Engineer: What surface of the target does the binder cover?

Analyst: The target is a PqqD family protein from Pseudomonadota, and the binder, a nanobody, covers a set of its strands and the helices beside them. The structures and outcomes here are all computed, and none is measured.

Engineer: Here is the target: MSFDRIRRAFADGRLTANPLDDGSGVVLDTAGERLLTMNATGMALVQAIEAGTTDEAALTEVLTSRFEVDQERALADLRQFVERLVEALN

And the starting nanobody: QVQLVESGGSLVQPGGSLRLSCAASGRISSNILLGWFRQAPGKEREFVAAIILRNGRPNYADSAKGRFTLSRDNTKNTVYLQMNSLKPDDTAVYYCAAIYLPPGDFIVGGESYWGQGTQVTVSS

Backbone model:
Amino acid sequence: MSFDRIRRAFADGRLTANPLDDGSGVVLDTAGERLLTMNATGMALVQAIEAGTTDEAALTEVLTSRFEVDQERALADLRQFVERLVEALN
Amino acid sequence: QVQLVESGGSLVQPGGSLRLSCAASGRISSNILLGWFRQAPGKEREFVAAIILRNGRPNYADSAKGRFTLSRDNTKNTVYLQMNSLKPDDTAVYYCAAIYLPPGDFIVGGESYWGQGTQVTVSS
């Protein structure tokens, strides 16, 4: 449910992701008129969600396959990411 | 806390040029992003250009590439937006924004600040 809410927020333009050259990014919340920053891990999650990956196990695998983190840390990072984006959307 | 003051907004003719300034004061570190966003009447605010002070490399929205140049004064906490070849579609309030990048391995950060905006009007 939360991943689908995040996916729709990007699809509808409520959140707009603006990648920077170093793999990090800036996300504009157009309704709240605020900015979020993301590191390369966060931007990889945004890219995957925008491409249609909205499953916790699949998103965790995106992190473990692209970064040198184990599954337990990747899952914790993913849950922090979701918590922060859902908080921004409220 | 960061305070941002924009200046340089004006009325210009199509094809004209304009230089916006954003002076940042307060707690400024090299781990801050400074950037320009704009909002046209009836539209949502959108990204124009930004720079992270630590690395100095500007980033641009597609609408700005080739026409706008973001630069900074290394001796001040000031960034400039040089806007060339202005079009009526560039008419908007231009906002300077700042956001602290989170330390280390934080995935999402978000302590942002906005200026009051400066009006740019490109009249046909």

Numbering runs sequentially along each chain, with no antibody scheme. With this as the baseline, would the binder bind better or worse after swapping S to Y at position 112?

Analyst: Worse, by prediction, so the baseline stays. In CDR3, the binder's S112 lies against target L35 and hydrogen-bonds to its backbone. Tyrosine keeps the contact and reaches target R34, but loses the bond, which may need a hydroxyl on a short side chain.

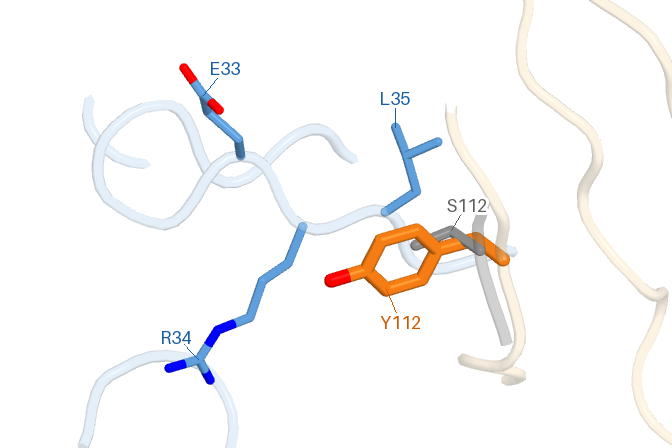
S to Y at position 112 near target E33, R34 and L35, with the old side chain gray, the new orange and the target's residues blue. Here and below, any dashes link polar atoms that lie close in one sampled model; some don't hold up in repeat predictions, and the text doesn't count them.

Engineer: Does swapping V to I at position 108, G to V at 109 and S to T at 112 strengthen or weaken the complex?

Analyst: It weakens the modelled complex, so none is kept. Binder position 108 leaves target M38, F81 and R84 and takes over the backbone pairing with T37 from position 109, where valine now meets target L36. T112 retains the bond to L35. The loop seems to shift, and no single swap can be blamed.

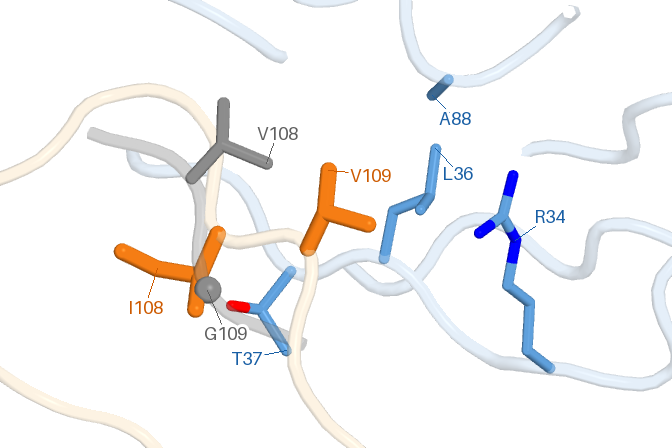
V to I at position 108 and G to V at 109, with the old binder laid onto the new pose, near target R34, L36, T37 and A88.

Engineer: Does swapping L to F at position 33, I to G at 52 and A to M at 97 strengthen the binder's hold?

Analyst: No, predicted binding gets weaker. F33 in CDR1 settles against target L20 and V26, and M97 in CDR3 against L35, where the old residues only grazed them. G52 in CDR2 loses a faint touch on L20. The added contacts don't explain the decline, and the baseline stands.

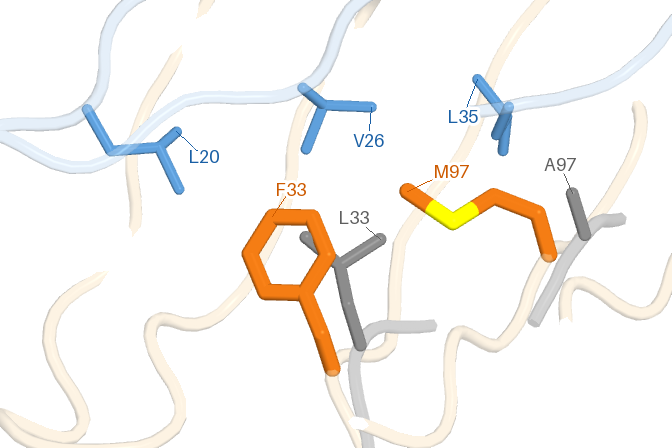
L to F at position 33 and A to M at 97, near target L20, V26 and L35.

Engineer: If we swapped R to F at position 57 and L to K at 101, would binding suffer?

Analyst: No, it is expected to hold steady, leaving the baseline unchanged. Binder position 57 in CDR2 loses its salt bridge to target D21, and position 101 in CDR3 draws away from T37. Apparently neither contact contributes much here.

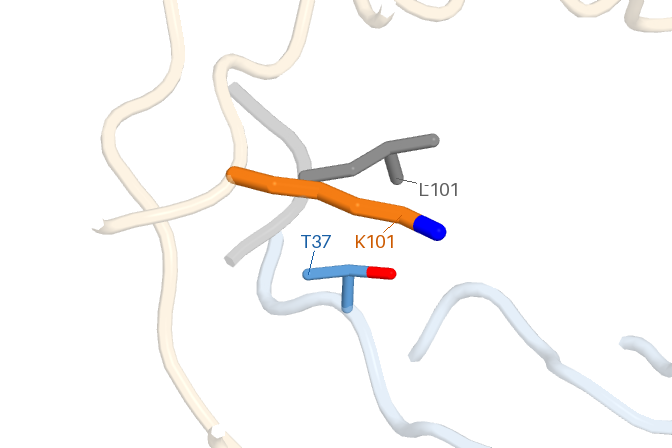
L to K at position 101 beside target T37.

Engineer: Would you expect swapping N to E at position 59 to destabilise the complex?

Analyst: Yes, the complex is likely destabilised, so asparagine stays. Either residue in this CDR2 position rests on target L20 and hydrogen-bonds to the backbone of D21. Glutamate, though, puts a negative charge near that aspartate, and repulsion is the probable cost.

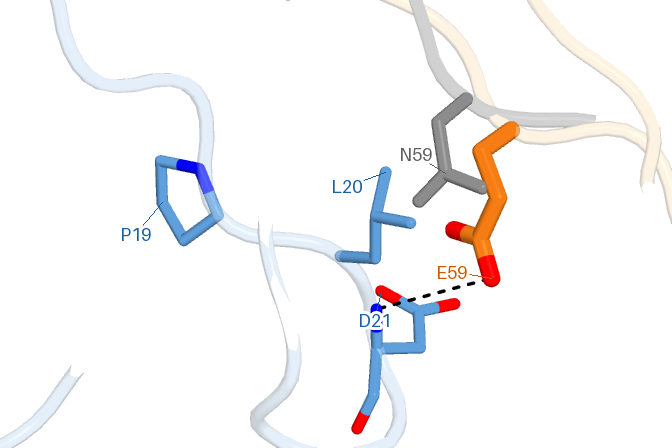
N to E at position 59 near target P19, L20 and D21.

Engineer: Rate swapping I to V at position 99, L to F at 101 and S to T at 112 as positive, negative or null for affinity.

Analyst: Positive, the predictions say, and this design becomes the baseline. The binder's L101 leaned only on target T37, while F101 also spreads over L20, S24 and V26. V99 keeps target L35 and T37 but releases L36, and T112 preserves the bond to L35. A broad ring covering the strands is a plausible cause, though the swaps share the credit.

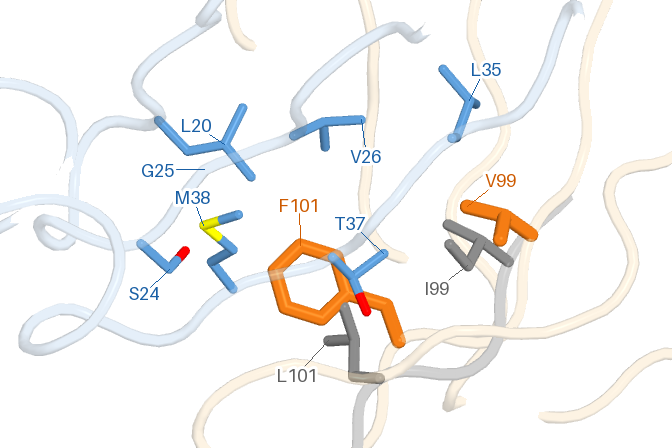
L to F at position 101 and I to V at 99, near target L20, S24, G25, V26, L35, T37 and M38.

Engineer: Would the binder bind better or worse after swapping V to L at position 99, G to D at 104 and D to H at 105?

Analyst: Far worse, as modelled, so all are dropped. The binder's L99 touches target L35 and T37 as valine did. A backbone hydrogen bond to target N39 disappears at position 104 and appears at 105. Such modest contact changes don't account for so large a fall.

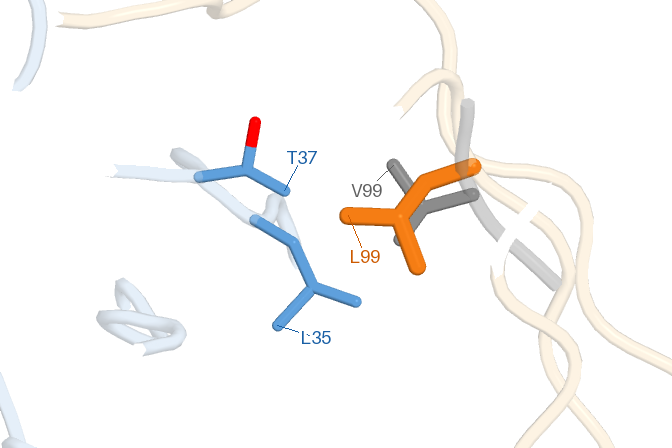
V to L at position 99 beside target L35 and T37.

Engineer: Does swapping G to N at position 104 and G to V at 109 strengthen or weaken the complex?

Analyst: It strengthens the predicted complex, giving a new baseline. The binder's G109 now only skims the target, whereas valine nestles against L36 and A88. N104 loses glycine's bond to target N39, but binder D105 pairs with that residue's backbone, and I107 reaches target L85. Filling a nonpolar gap may help, although V109 also appeared in an earlier, poorer design, so its context seems to matter.

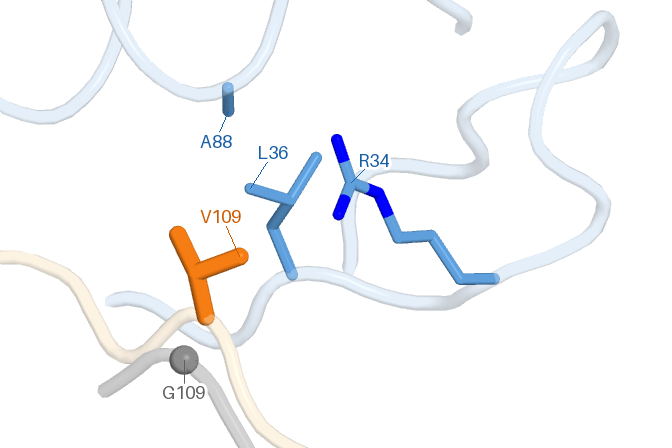
G to V at position 109 near target R34, L36 and A88.

Engineer: Does swapping F to H at position 101 and V to S at 108 strengthen the binder's hold?

Analyst: No, computed binding stays roughly where it was, as does the baseline. The binder's H101 gives up most of phenylalanine's coverage but keeps target T37 and hydrogen-bonds to S24, which may compensate. S108 pairs with T37 through its backbone, as valine did.

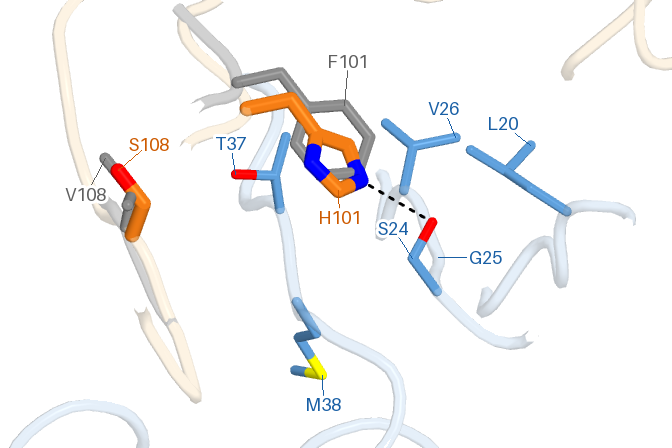
F to H at position 101 and V to S at 108, near target L20, S24, G25, V26, T37 and M38.

Engineer: If we swapped L to I at position 33, Y to I at 100 and F to W at 106, would binding suffer?

Analyst: Yes, it is predicted to suffer badly, so the baseline stays. The binder's I33 gains contact with target V26 and T37, but position 100 loses its backbone bond to T37. W106 keeps target D77 and trades F81 for T41 and a backbone pairing with N39, which binder D105 loses. Tryptophan may be too bulky between the helices, but it isn't tested alone.

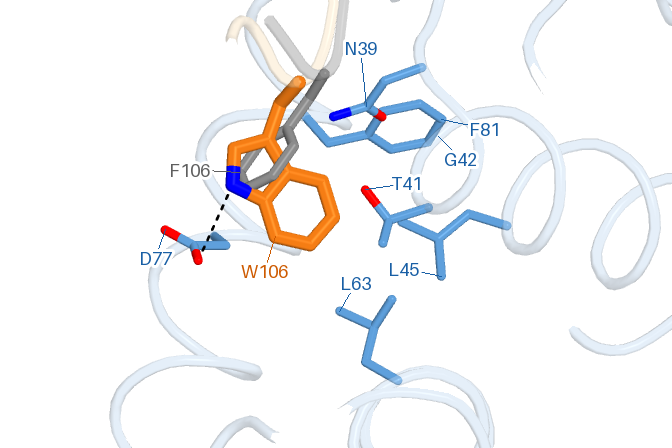
F to W at position 106 near target N39, T41, G42, L45, D77 and F81.

Engineer: Would you expect swapping V to I at position 109 to destabilise the complex?

Analyst: No, its stability likely stays the same, and valine remains. Isoleucine keeps target L36 and A88 and adds R84. The smaller branched side chain seems to cover the useful surface already.

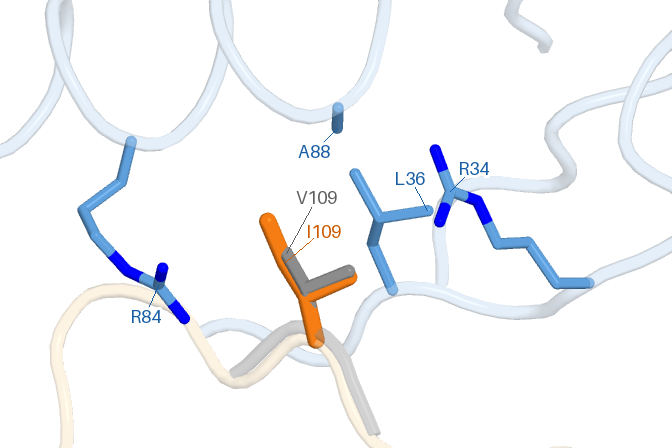
V to I at position 109 near target R34, L36, R84 and A88.

Engineer: Rate swapping F to I at position 101 as positive, negative or null for affinity.

Analyst: Negative in the predictions, so phenylalanine stays. Its ring covers target L20, S24, G25, V26, T37 and M38, while isoleucine holds only T37. Unlike histidine, it offers no hydrogen bond in return, which may explain the difference.

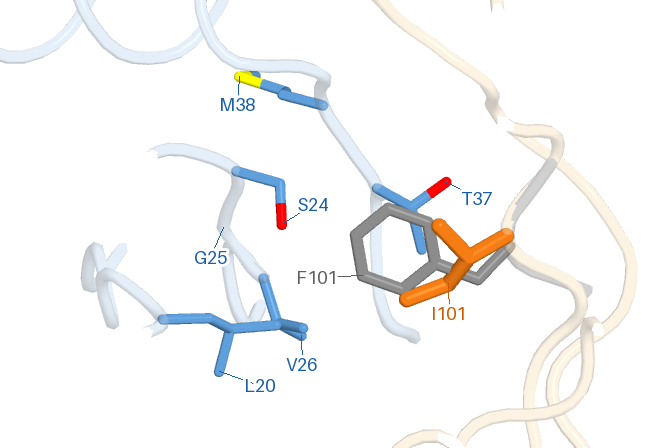
F to I at position 101 near target L20, S24, G25, V26, T37 and M38.

Engineer: Would the binder bind better or worse after swapping F to M at position 106?

Analyst: Better, by prediction, and this becomes the baseline. The binder's F106 rests on target D77 and F81. Methionine keeps both, reaches T41, G42 and L45, and pairs its backbone with N39. Its slim, flexible chain probably fits between the helices more easily than a rigid ring.

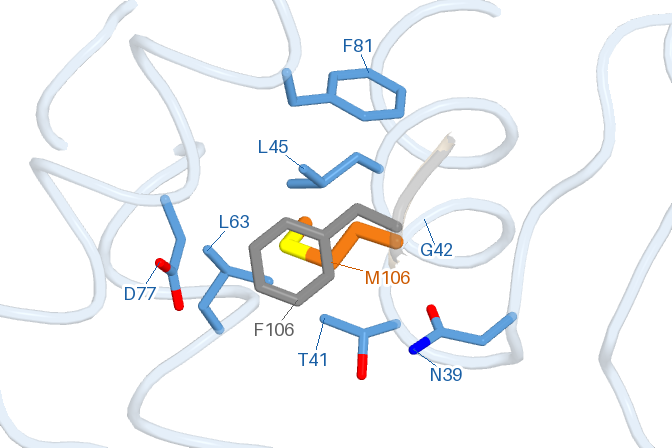
F to M at position 106 near target N39, T41, G42, L45, D77 and F81.

Engineer: Does swapping R to K at position 57, I to K at 107 and V to I at 108 strengthen or weaken the complex?

Analyst: It greatly weakens the modelled complex, and none is kept. The binder's K57 retains the salt bridge to target D21. But K107 abandons isoleucine's seat among target M38, F81, R84 and L85, and backbone bonds from binder positions 100, 105 and 108 vanish. I suspect the charge, which suits neither that greasy patch nor nearby R84, though it isn't isolated.

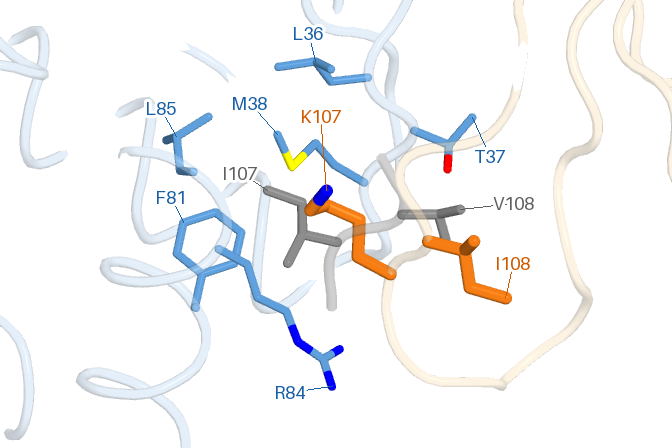
I to K at position 107 and V to I at 108, near target L36, T37, M38, F81, R84 and L85.

Engineer: Does swapping I to R at position 52 and A to P at 97 strengthen the binder's hold?

Analyst: No, predicted binding gets weaker, so the baseline stands. Where isoleucine grazed target L20, R52 forms a salt bridge with D22 and a hydrogen bond to S24. However, binder R57 loses D21 and V99 loses T37. P97 only brushes target L35, like alanine, but might distort the base of CDR3.

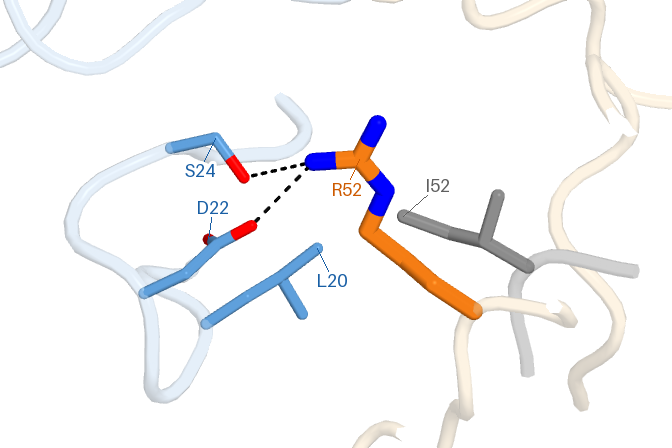
I to R at position 52 near target L20, D22 and S24.

Engineer: If we swapped N to D at position 59, V to L at 99 and V to P at 109, would binding suffer?

Analyst: Yes, heavily, according to the predictions, so these are dropped. The binder's D59 keeps asparagine's contacts but sets a negative charge beside target D21, as glutamate did. L99 still touches target L35 and T37, while P109 leaves L36 and A88 for R84. Repulsion and lost packing could both contribute.

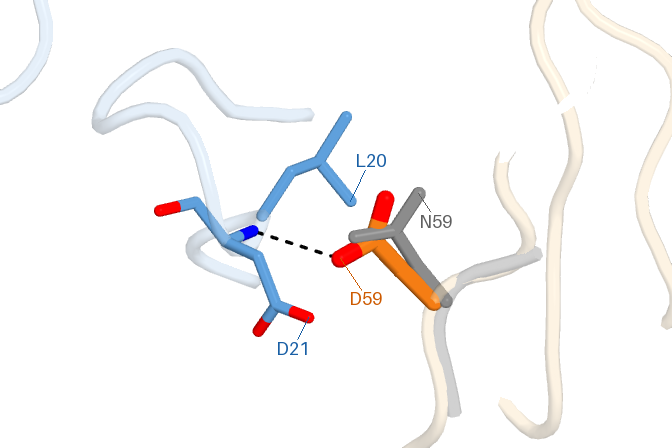
N to D at position 59 beside target L20 and D21.

Engineer: Which design is best overall?

Analyst: The one carrying V99, F101, N104, M106, V109 and T112, all in CDR3. It is predicted to bind far better than the start, with a confidently modelled interface.

Its sequence is: QVQLVESGGSLVQPGGSLRLSCAASGRISSNILLGWFRQAPGKEREFVAAIILRNGRPNYADSAKGRFTLSRDNTKNTVYLQMNSLKPDDTAVYYCAAVYFPPNDMIVVGETYWGQGTQVTVSS

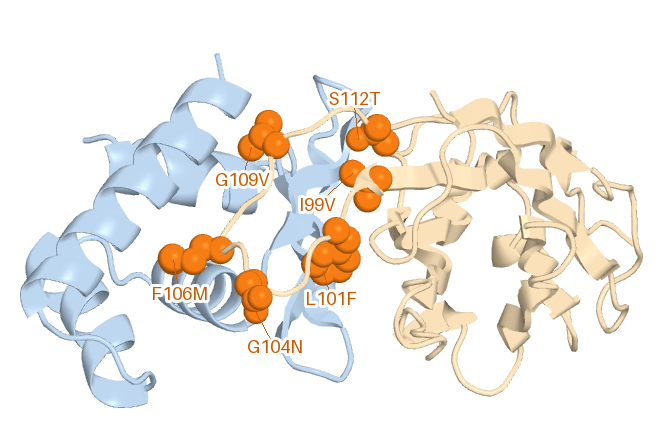
The whole final complex, with the target pale blue, the binder pale orange and the side chains that differ from the start as orange spheres.

Engineer: What does this target want from a binder?

Analyst: The predictions favor a CDR3 whose backbone bonds to target T37 and N39, with nonpolar side chains anchored around those bonds. The clearest preferences are flexible methionine at binder position 106, between the helices, and a ring at 101, over the strands. The best design also has isoleucine at 107 against target F81 and L85, valine at 109 against L36, where isoleucine does as well, and a short hydroxyl side chain at 112 bonding to L35. Binder V99, F37 and W114 surround that same leucine, while neutral N59 sits by target D21.

They disfavor an acid at binder position 59, isoleucine at 101 and tyrosine at 112. Leucine at 99, tryptophan at 106, lysine at 107 and proline at 109 are also suspect, though each appears only alongside other swaps.